A binder for the N-terminal helical region of this bacterial hexapeptide repeat-containing transferase faced a mixed chemical problem: a surface rich in phenylalanine, isoleucine and leucine, interspersed with lysine and arginine. The nonpolar groups offered area to bury, while the charged ones needed water or a polar partner. All structures were computed, and the effect of each substitution was inferred from those predictions rather than measured.

Target sequence: MFFKIFWILRGIIYRPFFGKFKLPSYIGKPVFIGNFKRIFIGKRVRIFPGARIEVIGDNASITFEENISVGQNLHITSGANLIIGKNTTIAEGVMITDIDHDYKDINRHILEQKYILKETKIGENCFIGYGTVIQAGTILGRQCIVGANAVVRGHFPDYSVIVGIPARIIKRYDEESKIWRKTDKKGKFIDER

Starting binder sequence: SLGGEPVIAEFTEEEAQDIIKMVEEAAEEDGSPEIDPLVDLMKEMLEASRKLDLVELVKLSQKVADALPDNKDVQDDVEDLKILLVKLAKYLQ

The predicted pose of the binder on its target:
Amino acid sequence: MFFKIFWILRGIIYRPFFGKFKLPSYIGKPVFIGNFKRIFIGKRVRIFPGARIEVIGDNASITFEENISVGQNLHITSGANLIIGKNTTIAEGVMITDIDHDYKDINRHILEQKYILKETKIGENCFIGYGTVIQAGTILGRQCIVGANAVVRGHFPDYSVIVGIPARIIKRYDEESKIWRKTDKKGKFIDER
Amino acid sequence: SLGGEPVIAEFTEEEAQDIIKMVEEAAEEDGSPEIDPLVDLMKEMLEASRKLDLVELVKLSQKVADALPDNKDVQDDVEDLKILLVKLAKYLQ
């Protein structure tokens, strides 16, 4: 049984160590938090146990805006300025990063090669399904819905339903007709309504 | 928040009421009878944290552990909280 009361206490105690930790917010016991001062938590942010939250570098940041729910075992790592938009829900087992590893030098160990940073941003009111991987360079617009176990990279417009490996758009809200319509993998409508 | 009071001690009255509401909602969702005495202790811990009374916070944390002696998750959580309170005490020096 998870006793959220202890997670609330943890948040209160964590508050001076973070760059920002607005209340009411809570966090379950994390696996690891790196560079506390570069992590910014808005109000009503709820993070379940098992998170790994890491900021690499003095000028990088991770920002959870407001009213965000995060399921168990989040893995989020940033070397740039990674933003999770307000009202977003992240299911269990999601990984999010703005870091790639360079691999092109065949004469050097992979871990000795440079990081490649590509902006990653999650828009407002998104739903990120269980087990999804949000790769470096992913921009999700407002109210994107990402299916479970997707592997996501690239830019997705507002109101996109996104699934698969590699992830692609299968549906978008058409503001003109005011209905959700099927699309091709680039998000272009393919039905008559 | 800088200049006069430590950051952790700056609860507005509105923030304090929001936290109390969150604690009460969490207890209601849990429904376990063992949670009811923890709600009162949690409110005492909130008051102690507003005063930066770290000694009282340690004492109250131990009361939580004593109230649930057979709950390993609670025992582990309380030990972790005590470690975090030591870190906070060093930070405030």

The binder had 93 residues and four helices. Its helices 1 and 2 covered target I5, I8 and L9, helix 3 touched target F6, and helix 4 ran from target F6 to F17. Its N-terminal loop lay along target I12 to P16. Each design was made from the incumbent, the best sequence so far. Residues below belong to the binder unless assigned to the target.

Modelling K21E/E47K suggested essentially unchanged binding, and the starting sequence remained the incumbent. Neither position 21 in helix 1 nor position 47 in helix 2 touched the target consistently, before or after. The charge reversals appeared to be tolerated away from the interface, and a new salt bridge from D18 to target K43 brought no evident benefit.

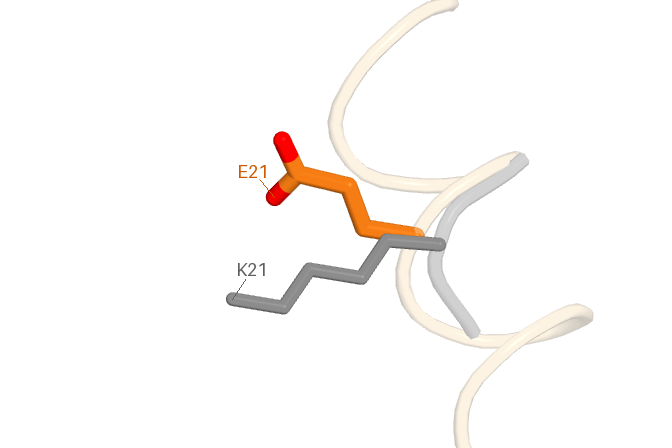
K21E, with no target residue near enough to draw; close-ups show old side chains in gray, new ones in orange and target residues in blue. These views use one predicted model apiece and draw its polar contacts as dashes; the text goes by what most predictions agree on, which may be fewer bonds.

The predicted effect of I19V/L84I was stronger binding, and this design became the incumbent. In helix 1, the smaller V19 kept target L23 and exchanged target I12 for P24. In helix 4, I84 kept target Y14 and exchanged target R10 for I13. The N-terminal loop also gained contacts, with P6 against target P16 and F17 and a backbone hydrogen bond between E5 and target K37. Either substitution could have been responsible.

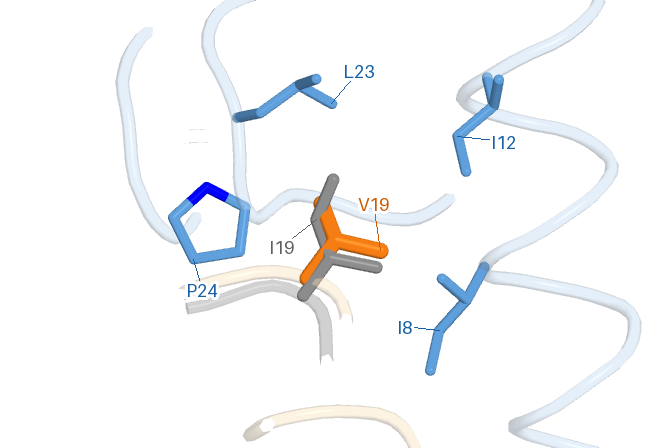
I19V with target I8, I12, L23 and P24.

P6K/A27K/D30E was predicted to impair binding and was dropped. K6 lost the proline's contacts with target P16 and F17, and the loop lost backbone hydrogen bonds to target K37 and P16, though it gained one to target R15. In helix 1, K27 found no stable partner, while E30 left target F2 for F3 and hydrogen-bonded to the backbone of target K4.

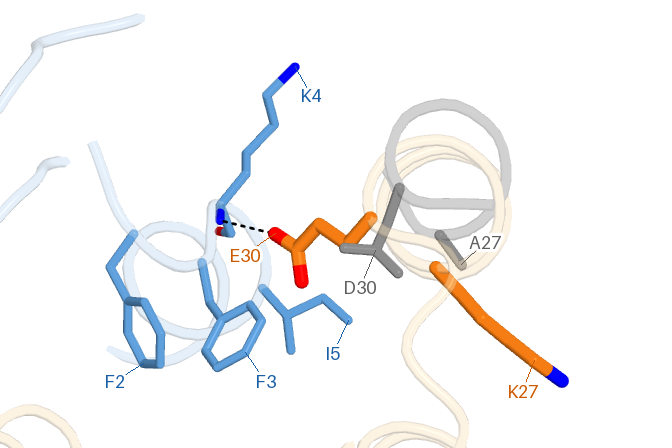
D30E and A27K with target F2, F3, K4 and I5.

With N71F/L88M, predicted target engagement fell below that of the incumbent, which was kept. Loop residue 71 moved from target F3 to F6, and M88 in helix 4 retained target F17 but lost P16. The binder shifted on the target and shed several N-terminal loop contacts, suggesting that the new side chains fitted the earlier arrangement poorly.

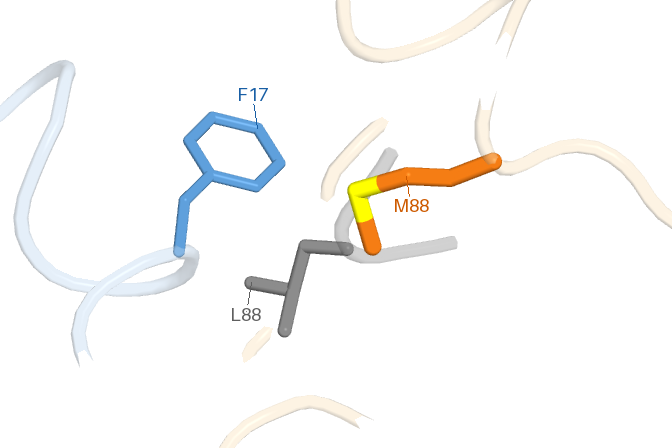
L88M with target F17, the old binder overlaid on the new pose.

When P6F/V64I was introduced, modelled binding weakened, so the incumbent stood. I64 in helix 3 touched target F6 as valine had. The phenylalanine at position 6, although nonpolar, did not take over the proline's contacts with target P16 and F17, and the loop again traded its backbone bonds to target K37 and P16 for one to target R15.

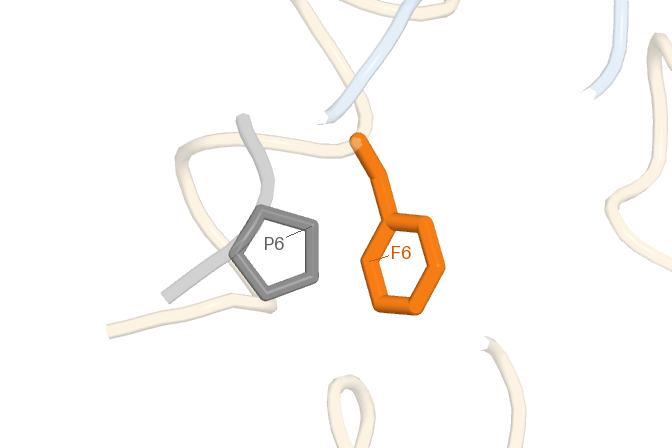
P6F, the old binder overlaid on the new pose, with no target residue near enough to draw.

Modelling V19Y/I35W suggested much poorer binding, and the pair was discarded. Y19 reached target I8 and I12 but left target P24, while V23 lost target I8. In helix 2, W35 met target F3 and I5 instead of F2. Two large aromatic side chains may have crowded a face that smaller aliphatic ones already filled.

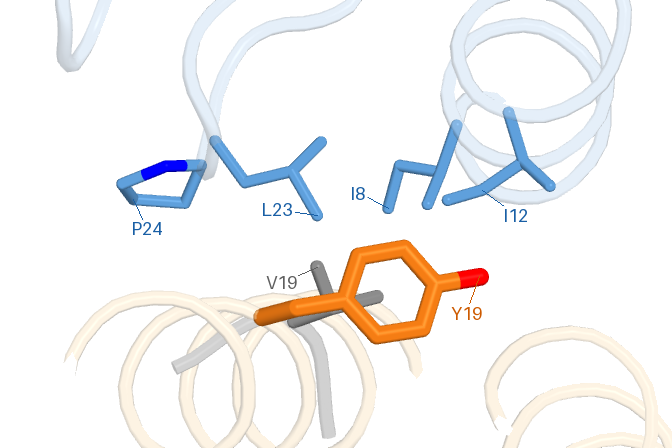
V19Y with target I8, I12, L23 and P24.

The computed effect of D18E/L85F was weaker binding, and neither substitution was retained. The longer E18 in helix 1 stayed against target P24 and added a salt bridge to target K43. F85 in helix 4 touched target I13 as leucine had. These contacts did not explain the decline.

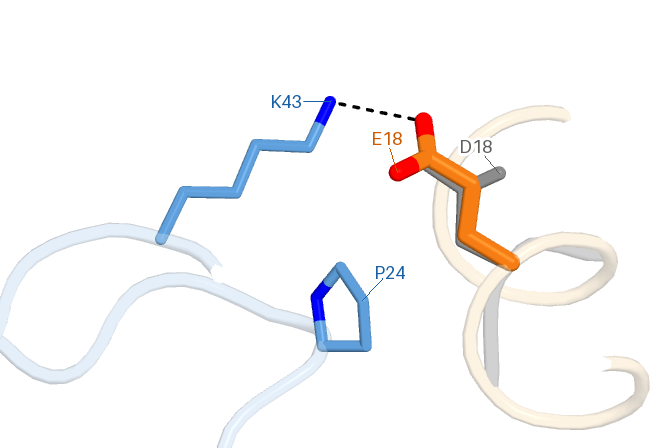
D18E with target P24 and K43.

V64I/N71D was predicted to improve binding, and both substitutions entered the incumbent. With one more carbon, I64 now reached target L9 as well as F6. D71 gave up target F3 and only grazed target M1. Elsewhere, L38 gained target I5, D77 regained target F6 and E10 formed a backbone hydrogen bond with target R15, although L81 lost target L9. Since V64I had also appeared in a poorer design, the accompanying substitution seemed to matter.

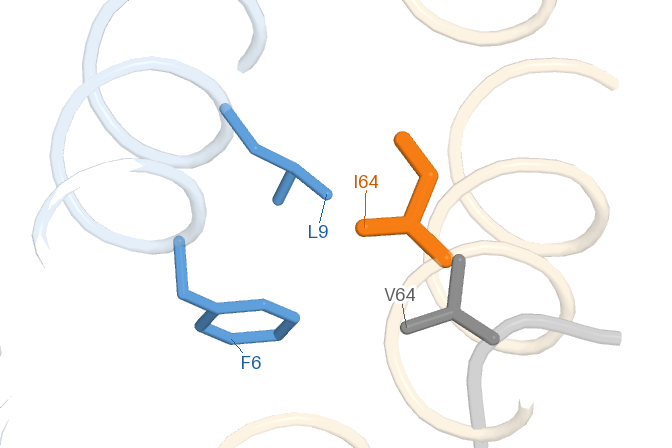
V64I with target F6 and L9.

Predicted engagement was reduced by A27K/L68F, leaving the incumbent in place. Position 27 had no lasting contact as either residue, and F68 in the loop after helix 3 met the same target F3 as leucine. L38 lost target I5, but I35 picked it up and E15 formed a salt bridge with target R15, so the contacts offered no clear cause.

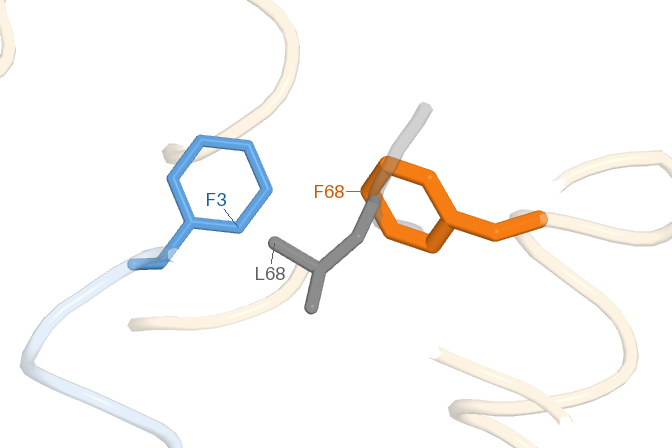
L68F with target F3, the old binder overlaid on the new pose.

When A9E/L38W/P69V was introduced, computed binding was essentially unchanged, and the design was not adopted. Loop residue E9 added a salt bridge to its backbone bond with target R15, and W38 in helix 2 covered target F2 as well as I5. However, loop position 69 lost target F3, E10 lost its bond to target R15, and D80 no longer lay against target K29. Gains and losses may have cancelled.

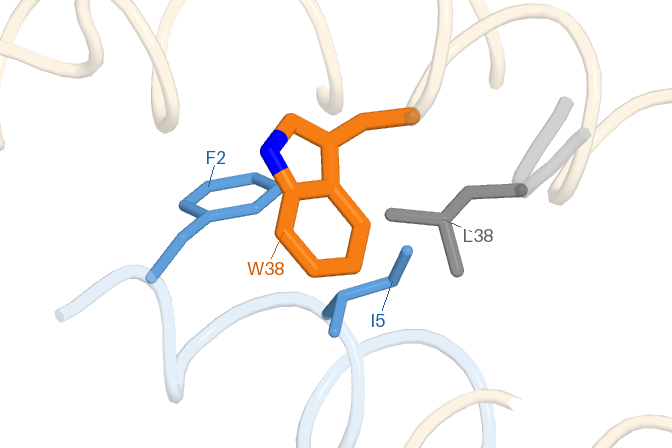
L38W with target F2 and I5.

Modelling P6E/V74A suggested poorer binding, and the incumbent was kept. Position 6 had no stable contact in this incumbent and acquired none as glutamate. In helix 4, V74 had spanned target F3 and F6, whereas alanine reached only the latter. Reduced coverage of that aromatic pair was a plausible cause, though the added charge could have contributed.

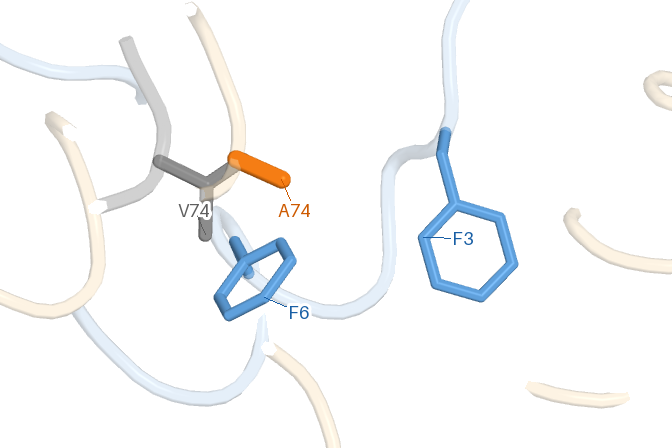
V74A with target F3 and F6.

The predicted effect of E44D/D71N was weaker binding, so it too was set aside. Position 44 in helix 2 stayed clear of the target, and N71 lacked the aspartate's faint contact with target M1. E10 lost its bond to target R15, L38 lost target I5 and M42 lost target I8, despite gains elsewhere. This was consistent with an indirect benefit from negative charge at position 71, but did not isolate it.

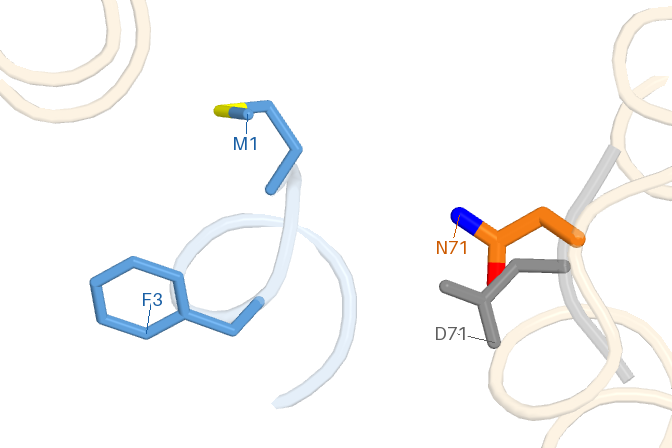
D71N with target M1 and F3.

L38M/V78I was predicted to impair binding and was not carried forward. Both substitutions were conservative, yet M38 only brushed target I5, and I78 in helix 4 only brushed target F6, where their predecessors had sat snugly. D77 also lost target F6. Side-chain shape appeared to matter here beyond hydrophobicity alone.

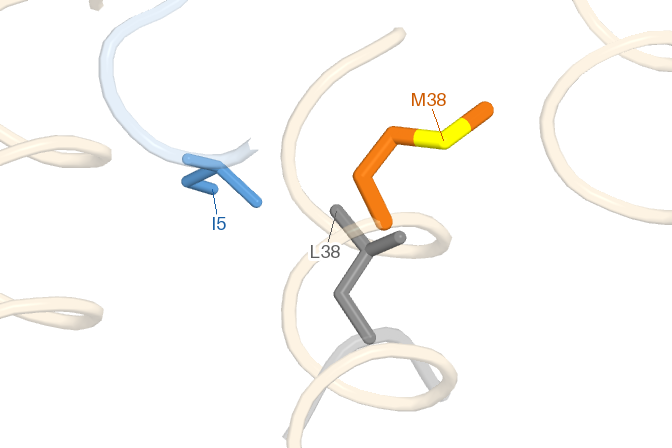
L38M with target I5.

With P6K/D40K/I84L, predicted engagement improved greatly, and this design became the incumbent. I84 had by then been making only marginal contact with target Y14, whereas the restored leucine lay against both target R10 and Y14. Neither position 6 nor position 40 in helix 2 had a stable contact before or after. The loop nevertheless rearranged: V7 replaced A9 in backbone bonding to target R15, and I8 left target P16 and gained I12. Leucine offered the most direct explanation, but indirect effects of the lysines could not be excluded.

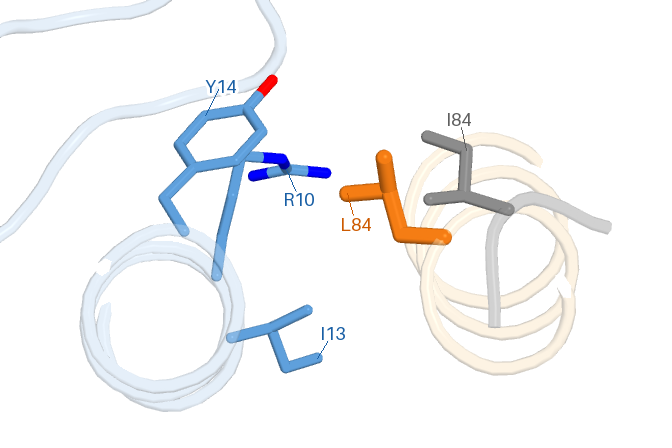
I84L with target R10, I13 and Y14, the old binder overlaid on the new pose.

When A16S/L84I/Y91K was introduced, modelled binding weakened, and the incumbent held. Position 16 in helix 1 remained out of contact. I84 touched target I13, Y14 and F17 but left R10, and D77 lost a hydrogen bond to target W7. Near the end of helix 4, K91 gave up the tyrosine's contacts with target P16 and F17. Because L84I had earlier accompanied an improvement, loss of that aromatic cover was at least as plausible a cause.

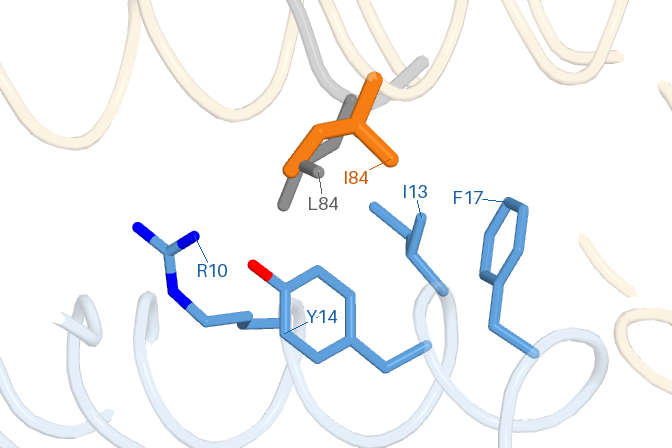
L84I with target R10, I13, Y14 and F17.

The best design overall was the one produced by P6K/D40K/I84L. It differed from the start by P6K/I19V/D40K/V64I/N71D, with position 84 back at leucine, and was predicted to bind far better than the starting sequence.

Final binder sequence: SLGGEKVIAEFTEEEAQDVIKMVEEAAEEDGSPEIDPLVKLMKEMLEASRKLDLVELVKLSQKIADALPDDKDVQDDVEDLKILLVKLAKYLQ

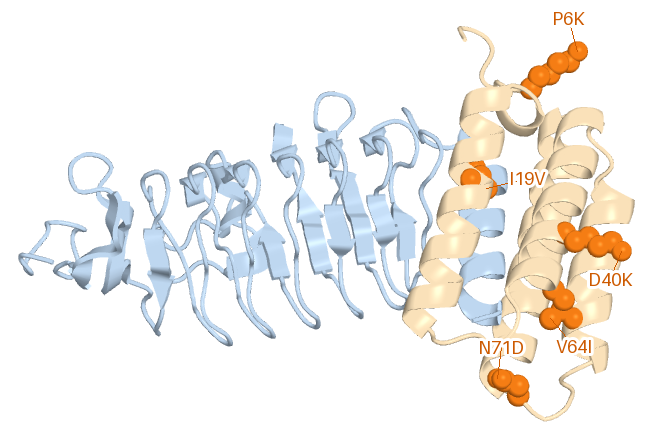
The final complex, with the target in pale blue, the binder in pale orange and side chains that differ from the start as orange spheres.

The predictions favored a closely fitted, mostly aliphatic face. I64, V74, V78 and L81 surrounded target F6, while L41, M42 and M45 covered target I5, I8 and L9. V19 and M22 met the target loop around P24. L84 lay against target R10 and Y14, and L85, L88 and the ring of Y91 covered target I13, P16 and F17. Acidic side chains bordered this face, pairing E25 with target R44, E29 and D30 with target K4, and D77 and D80 with target R10. V7 and E10 added backbone hydrogen bonds with target R15.

Because substitutions always came in groups, preferences at single positions remained inferences. On balance, the predictions favored valine at 19, isoleucine at 64 together with aspartate at 71, and leucine at 84 in the final background. Designs that added peripheral salt bridges or larger aromatic side chains brought no predicted gain. The changes to avoid were bulky rings at 19 and 35 together, trimming or enlarging the valines beside target F6, and giving up the aromatic cover at 91.